# Shaping a nanobody to the copper chaperone PCu(A)C

An arginine, long and positively charged, stands out on a surface of strands and glycine-rich loops. It belongs to our target, the copper chaperone PCu(A)C from Sphingomonas, and the binder facing it is a nanobody. All structures and outcomes here are computed rather than measured, so real binding may differ.

Target sequence: MRFFSLLALPLLATAAAPAQGPAVHVTGWARATVPGQTGSAAYLSIHNGQRTADRLLAVATPAAAKATIHTTSTAGGVVRMRAAGPLPVGAGQMVEMKPGGMHVMLTGLKAPLRVGQQLPLTLRFQRGGLVRTSVPISLEGGGGGHRH

Starting nanobody: EVQLQASGGGFVQPGGSLRLSCAASGYAFRYLDIGWFRQAPGKEREFVSAISSSSGSLTYYADSVKGRFTISRDNSKNTVYLQMNSLRAEDTATYYCAPGPDVGMIFSFGGYKYWGQGTQVTVSS

Here is the predicted structure of the unmutated complex.
């Protein structure tokens, strides 16, 4: 007695890893402006809660003409600002921007950034897609306390 | 409106010293990152030194002044200082101070509108 053992191979539903695994979480703050400033900086804390590495490709805000990730250097009296390119964020990694280091450079501000306001940001991740967040505008953020 | 005013310039011989002051009026001084810049006749304004807000824990220097100039701040007097030692003829310039949104962005001078008259430093025999 022979069964026809052409059971259709179970279509391995490769359960595509949920497109919505543990999210990339973004917090941070932006520097308030003083009179005469037309640019500012934002400092992000990025937690990649995904099981895979990701890359932050772009930042945008309606409050500025440009928002770009930069590092800075000084050589021989000439100051250079260099775009950091896509920012890698490893699986489970926390990346933290701080004054004097890596930052989001904001240029062509449409209005002053005032303490007590929120700066809306849209971040585009290679794998995590668009992340919309809002960060407080302050004179001095993250200066020594834990924040939750 | 916050105003930054540079002072303390003068004539000095090579090898001499001067201390420049950048004084601010206004409530926000301790929260300002401050940069020193200089401009010689016929040249573009160039970065000299920068200090971070609050305690001033981050300091930056142009290579041409590193080891000779020291930046510091006194928040109780709303003043940033530039101590200039071992002065050379090539340090002759008008010196300016300006705030920046980040101590590493201080060269973003296009982001500040209210440059003052500055203070003249002349190093000559």
């Amino acid at each position: 007695m022979r069964f026809f053992s052409l059971l259709a191979l179970p279509l391995l539903a490769t359960a595509a890893a949920p497109a919505q695994g543990p999210a990339v979480h973004v917090t941070g703050w932006a520097r308030a402006t003083v009179p005469g400033q037309t640019g500012s900086a934002a400092y992000l804390s990025i937690h990649n809660g995904q099981r895979t590495a990701d890359r932050l490709l772009a930042v945008a805000t309606p409050a500025a003409a440009k928002a770009t990730i930069h590092t800075t250097s000084t050589a021989g009296g000439v100051v250079r600002m260099r775009a950091a390119g896509p920012l890698p964020v490893g699986a489970g990694q926390m990346v933290e921007m701080k004054p004097g280091g890596m930052h989001v450079m904001l240029t062509g501000l449409k209005a002053p950034l005032r303490v007590g306001q929120q700066l809306p940001l849209t971040l585009r991740f290679q794998r995590g897609g668009l992340v919309r967040t809002s960060v407080p505008i302050s004179l001095e953020g993250g200066g020594g306390g834990h924040r939750h | 409106e916050v105003q930054l005013q540079a002072s303390g310039g003068g004539f000095v011989q090579p090898g001499g010293s001067l201390r420049l002051s950048c004084a601010a009026s206004g409530y926000a001084f301790r929260y300002l990152d401050i940069g020193w810049f200089r401009q010689a006749p016929g040249k573009e304004r160039e970065f000299v030194s920068a200090i971070s807000s609050s305690s001033g824990s981050l300091t930056y220097y142009a290579d041409s002044v590193k080891g000779r100039f020291t930046i510091s701040r006194d928040n109780s007097k709303n003043t940033v200082y530039l101590q200039m030692n071992s002065l050379r003829a090539e340090d002759t310039a008008t010196y300016y101070c300006a705030p920046g949104p980040d101590v590493g962005m201080i060269f973003s001078f296009g982001g500040y509108k209210y440059w003052g008259q500055g203070t003249q430093v002349t190093v000559s025999s």

Numbering runs sequentially along each chain, without an antibody scheme. Edits always refer to the binder. Each variant is built on, and compared with, the best design so far, called the incumbent.

## Variant 1

How does D33K+D102R+G104N+Y114F change binding to the target?

Prediction: It erodes binding severely. No reliable pose emerges. In the starting binder, D33 in CDR1 forms a salt bridge with target R31, and D102 in CDR3 hydrogen-bonds to target Y43 and the backbone of target G100. Making both acids positive may repel that arginine and disrupt those bonds, though the edits to G104 and Y114 could contribute.

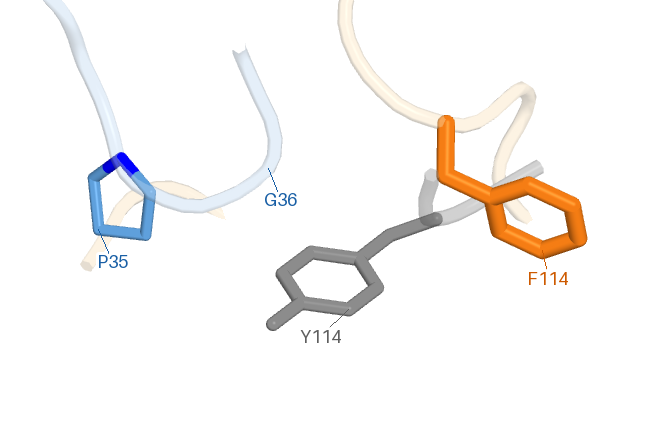
Y114F laid onto the earlier pose beside target P35 and G36, with the old side chain gray, the new one orange and target residues blue. In every panel, a dashed line is a polar contact in that particular model; the discussion ignores those that don't recur across predictions.

## Variant 2

How does F107L+S108V+Y112R+K113I alter the interaction?

Prediction: The interaction is greatly diminished. The model cannot place this binder with confidence. In the incumbent's CDR3, F107 rests on target M81, S108 grazes it, Y112 lies against target G36 and Q37, and K113 bonds backbone to backbone with G36. Losing two aromatic rings may remove useful packing.

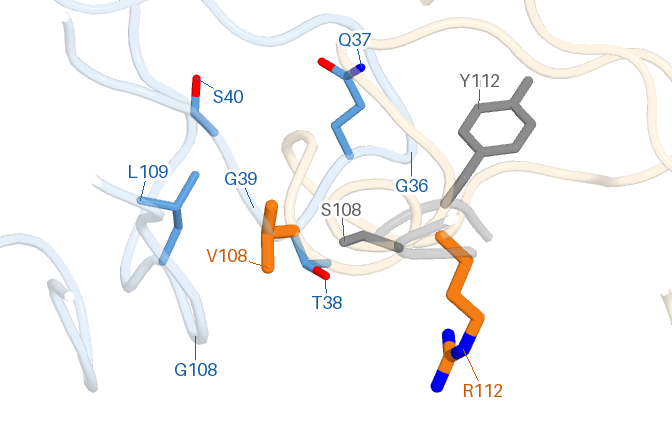
S108V and Y112R laid onto the earlier pose, near target G36 through S40.

## Variant 3

Is A28I+G104A a poorer binder than the incumbent?

Prediction: No, it is a better binder. In CDR1, A28 has no lasting contact, whereas isoleucine reaches target V34 and L139. In CDR3, alanine settles against target T72 and G100, which glycine only brushes. Both edits add nonpolar contact, plausibly filling gaps, and both are carried forward.

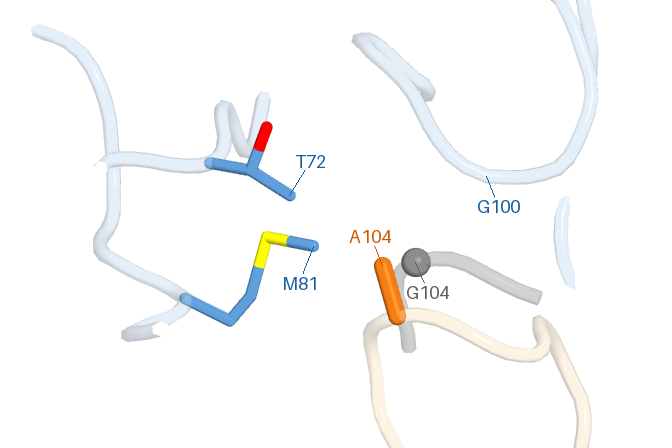
G104A with target T72, M81 and G100.

## Variant 4

Would D102Q+Y112R bind any differently from the incumbent?

Prediction: Yes, far more weakly. No dependable pose is found. Glutamine removes the charge of binder D102, which probably suits its hydrogen bonds to target Y43 and G100. Arginine replaces the ring lying on target G36 and Q37. Either edit could be responsible.

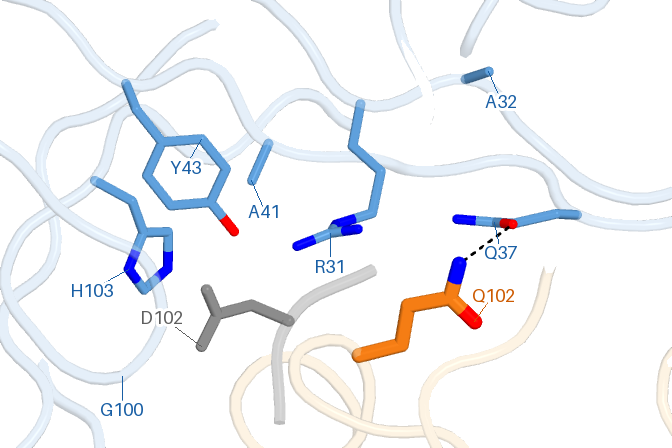
D102Q amid target residues including R31, Y43, G100 and H103.

## Variant 5

What does D33P+A104T+G110D+G111Y do to binding?

Prediction: It leaves binding about as is. Binder P33 touches target R31 without a salt bridge, and binder P99 loses target V34. Meanwhile, T104 adds target V79, D110 makes a backbone hydrogen bond to target T38, and Y111 keeps its own while reaching target G39, M105 and T107. Gains may offset losses, so the salt bridge seems dispensable in this combination. The incumbent stays.

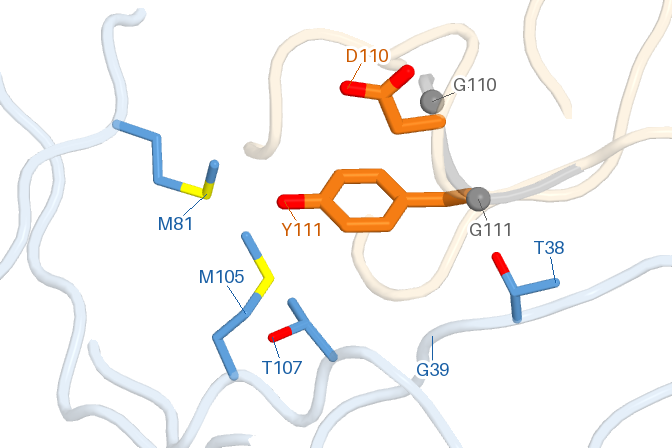
G111Y and G110D with target T38, G39, M81, M105 and T107.

## Variant 6

What effect does P101I+K113Q have on the interaction?

Prediction: The interaction is diminished. Binder I101 keeps proline's contacts with target G39 and S40 and adds A41. Binder Q113 retains the backbone bond to target G36 but leaves T38, and the binder's M105 parts from the target's M105. Proline's rigidity may matter more to CDR3 than an extra contact.

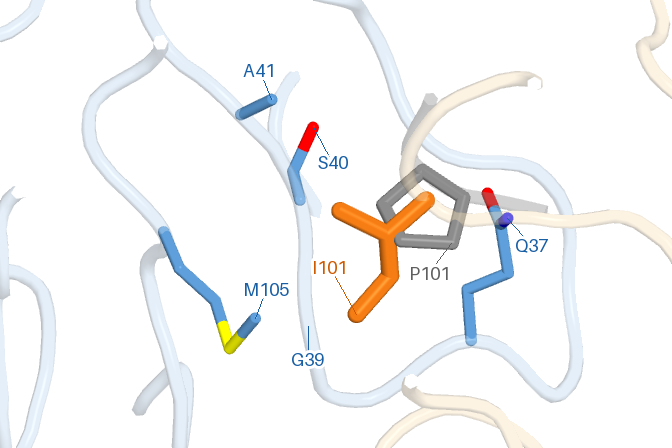
P101I with target Q37, G39, S40, A41 and M105.

## Variant 7

Does Y31P+F107W make a poorer binder than the incumbent?

Prediction: Yes, a much poorer one. Tryptophan adds target V79 to the existing contacts with R80 and M81, but CDR1 loosens. Binder P31 keeps target E140 and loses L139, I28 leaves target V34 and L139, and D33 loses its salt bridge. Proline may distort that loop.

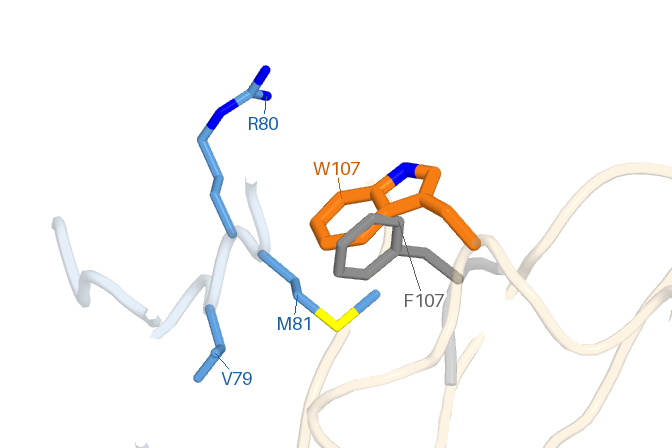
F107W with target V79, R80 and M81.

## Variant 8

Would P101L+M105I bind more or less strongly than the incumbent?

Prediction: Far less strongly. The complex has no trustworthy pose. In the incumbent, P101 sits on target G39 and S40, and binder M105 nestles among target M81, H103 and M105. Leucine gives up proline's backbone constraint, while isoleucine is shorter than methionine and branched. Either may spoil the fit.

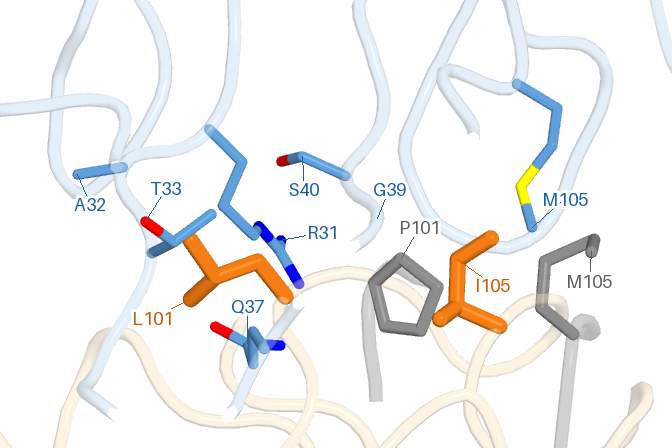
P101L and M105I laid onto the earlier pose, near target R31, G39, S40 and M105.

## Variant 9

How does D33I+Y114F change binding?

Prediction: It erodes binding. Binder F114 covers target P35 and G36 just as tyrosine does. I33 touches target R31 but cannot pair with its charge, and binder I28 slips off target L139. New contacts, including binder Y60 on target G100, apparently fall short. The lost salt bridge is a plausible cause, perhaps compensated in variant 5 but not here.

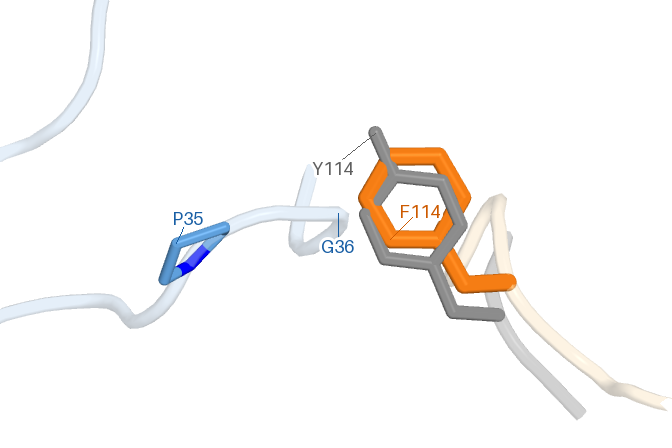
Y114F with target P35 and G36.

## Variant 10

How does D33E+P101K alter the interaction?

Prediction: The interaction is sharply diminished. No convincing pose remains. Glutamate preserves the negative charge facing target R31, though with a longer reach. Lysine puts a flexible, positive side chain where proline meets target G39 and S40. With position 101 also altered in variants 6 and 8, suspicion leans toward losing proline.

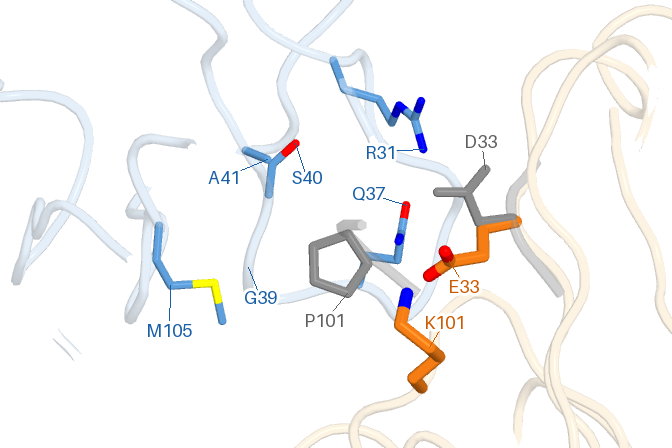
P101K and D33E laid onto the earlier pose, near target R31, G39, S40 and A41.

## Variant 11

Is G100L+M105Q a poorer binder than the incumbent?

Prediction: No, a better one. Binder Q105 still packs against target H103 and M105, and now hydrogen-bonds to target H70 and H103. Glutamine offers roughly methionine's reach with a polar tip, which likely suits these histidines. Binder L100 only skims target R31 and Q37 but could influence loop shape, and G110 gains a backbone bond to target T38. Both edits join the incumbent.

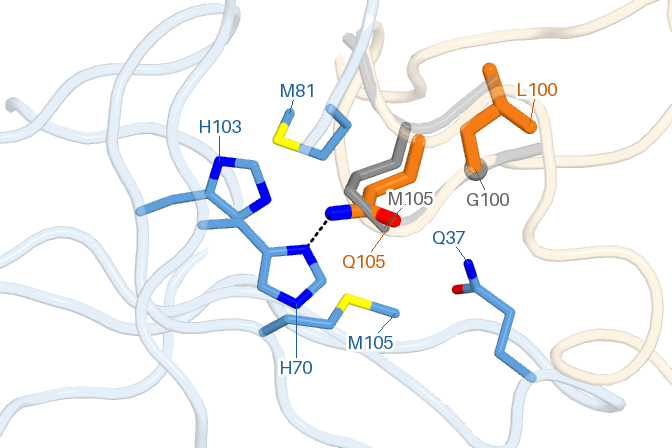
M105Q and G100L with target Q37, H70, M81, H103 and M105.

## Variant 12

Would L100W+G111Y bind any differently from the incumbent?

Prediction: Yes, much more weakly. Binder Y111 repeats its contacts from variant 5, while W100 hardly meets target Q37. Binder D102 loses target P99, and framework K66 loses its bond to the target G77 backbone. Since Y111 is tolerated earlier, tryptophan's bulk is the likelier problem, though the contacts explain little.

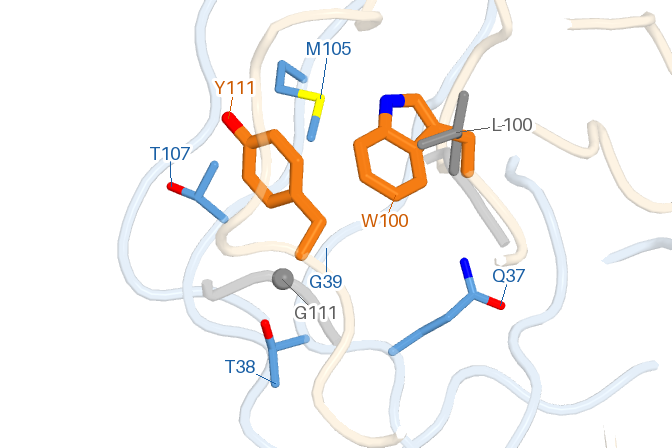
G111Y and L100W with target Q37, T38, G39, M105 and T107.

## Variant 13

What does V103A+Y112V do to binding?

Prediction: It erodes binding heavily. Valine scarcely reaches the target loop where Y112 covers G36 and Q37, and neighboring binder Y114 loses target P35. Alanine gives up a faint contact with target G100, and binder D102 leaves target P99. A broad ring probably suits this loop, since glycine leaves its backbone exposed.

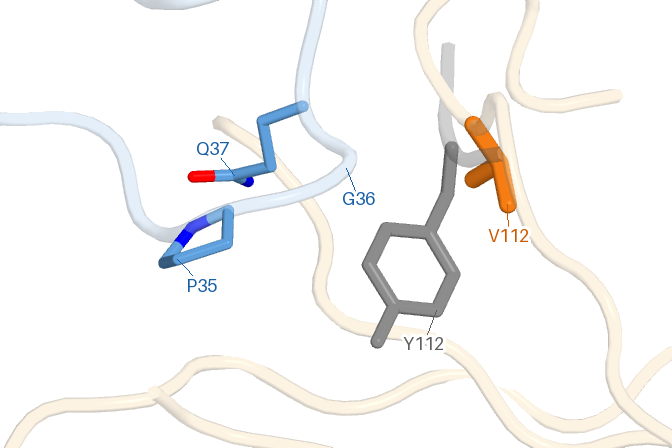
Y112V with target P35, G36 and Q37.

## Variant 14

What effect does Y31G+L32I+P99R+L100Y have on the interaction?

Prediction: The interaction is greatly diminished. The binder's placement becomes uncertain. In the incumbent, Y31 lies on target L139 and E140, L32 and P99 both touch target V34, and L100 is barely engaged. Removing a ring and bringing charge to this nonpolar patch may both hurt.

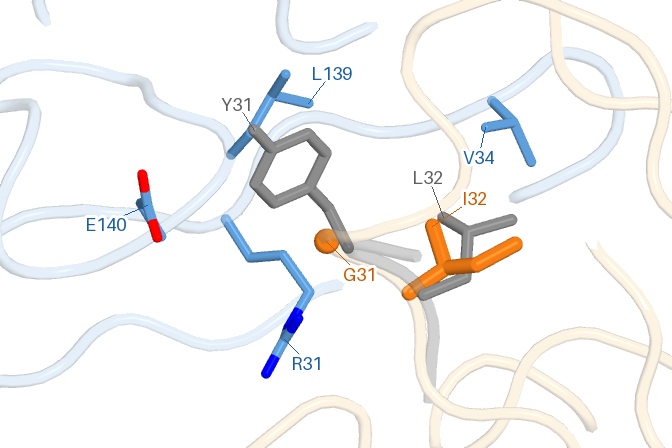
Y31G and L32I laid onto the earlier pose, with target R31, V34, L139 and E140.

## Variant 15

Does D102T+Q105L+Y112I+K113Y make a poorer binder than the incumbent?

Prediction: Yes, a far poorer one. No credible pose is obtained. Leucine cannot make Q105's hydrogen bonds to target H70 and H103, and threonine may be too short to replace D102 at target Y43. The side chains beside target G36 change too, so no single edit can be blamed.

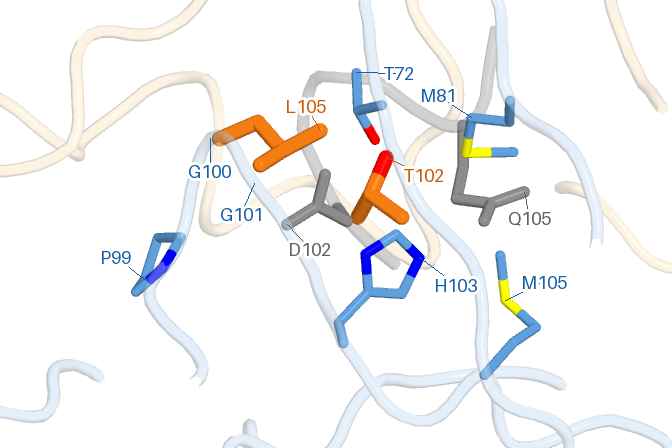
D102T and Q105L near target P99, G100, H103 and M105.

## Variant 16

Would S53G+S54R+F107Y+S108F bind any differently from the incumbent?

Prediction: Yes, more strongly. In CDR2, previously unengaged position 54 gains a salt bridge to target E140. In CDR3, F108 covers target G39, M105 and T107, where serine only grazes M105. Neither G53 nor Y107 makes a stable contact, so the charge pair and added packing probably drive the gain, despite binder K66 losing its bond to target G77. All four edits are kept.

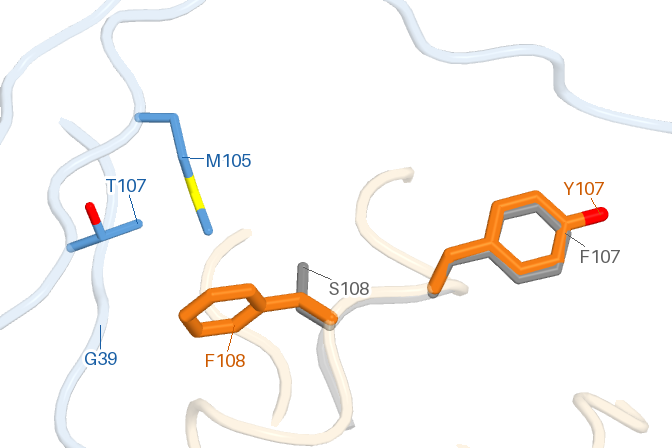
S108F and F107Y with target G39, M105 and T107.

## Variant 17

How does P99T+V103Y change binding?

Prediction: It erodes binding severely. The model settles on no firm pose. Binder P99 rests on target V34 and Q37 in the incumbent, and V103 just brushes target G100. Threonine may loosen the start of CDR3, while tyrosine may be too large for its space.

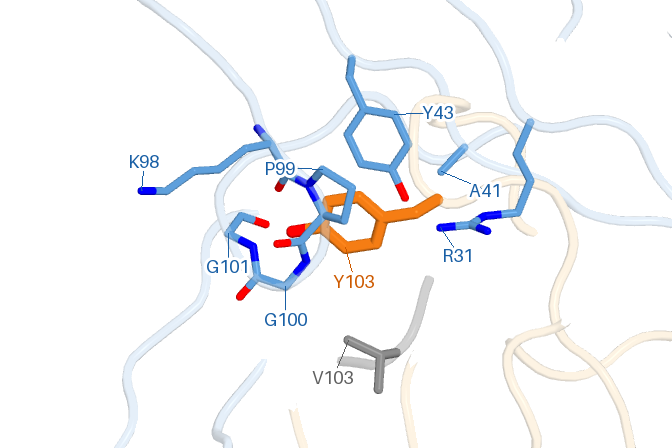
V103Y laid onto the earlier pose, near target Y43, P99 and G100.

## Variant 18

How does I106P+K113G alter the interaction?

Prediction: The interaction is diminished. Position 106 trades target V79 for M81, and G113 loses lysine's packing on target G36 and T38 along with the backbone bond. Binder Q105 loses its bond to target H70, and F108 cedes target G39 to F109. Proline and glycine both alter backbone preferences, so CDR3 probably shifts.

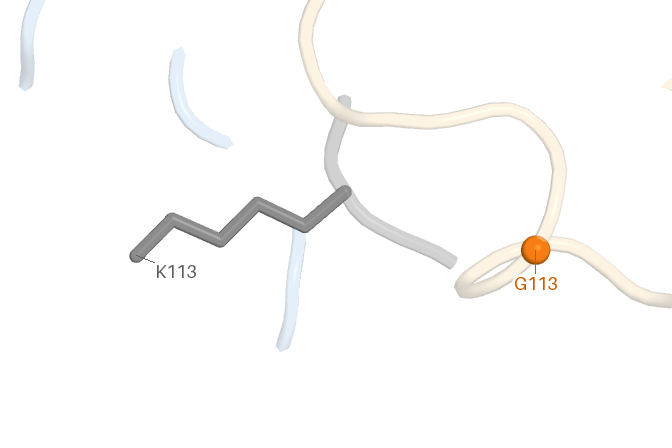
K113G with the old binder laid onto the new pose and no target residue close enough to draw.

## What this target wants

The best design is variant 16, combining A28I+S53G+S54R+G100L+G104A+M105Q+F107Y+S108F. It is predicted to bind far better than the starting nanobody, with a confidently modelled interface.

Final sequence: EVQLQASGGGFVQPGGSLRLSCAASGYIFRYLDIGWFRQAPGKEREFVSAISGRSGSLTYYADSVKGRFTISRDNSKNTVYLQMNSLRAEDTATYYCAPLPDVAQIYFFGGYKYWGQGTQVTVSS

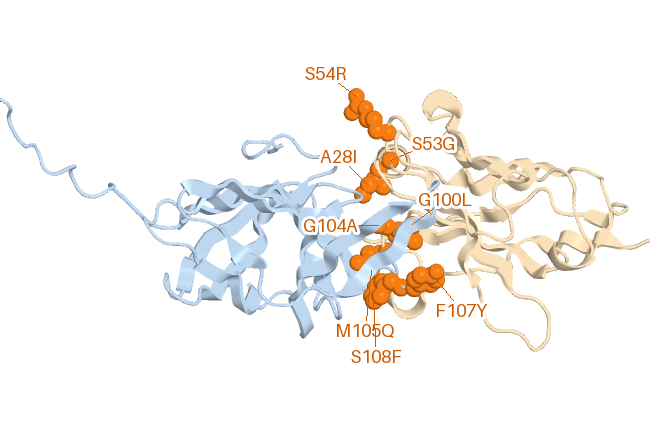
The whole final complex, with the target pale blue, the binder pale orange and side chains that differ from the start as orange spheres.

Because edits always come in groups, preferences at single positions remain inferences. In CDR1, the predictions favor nonpolar or aromatic side chains at 28, 31 and 32 against target V34 and L139. They also favor complementary charges, with binder D33 facing target R31 and binder R54 facing target E140.

CDR3 carries most of the modelled interface. The predictions favor prolines at 99 and 101, aspartate at 102 for target Y43 and G100, alanine at 104, and glutamine at 105 for target H70 and H103. Aromatic rings suit 108, over target M105, and 112 and 114, along target P35 to Q37. The binder backbone at 110, 111 and 113 should stay within bonding reach of target T38 and G36.

The predictions disfavor replacing binder Y31, P99, P101, D102, Y112 or K113, and placing bulky rings at 100 or 103. Added contacts seem to help only when the loops keep their existing hold.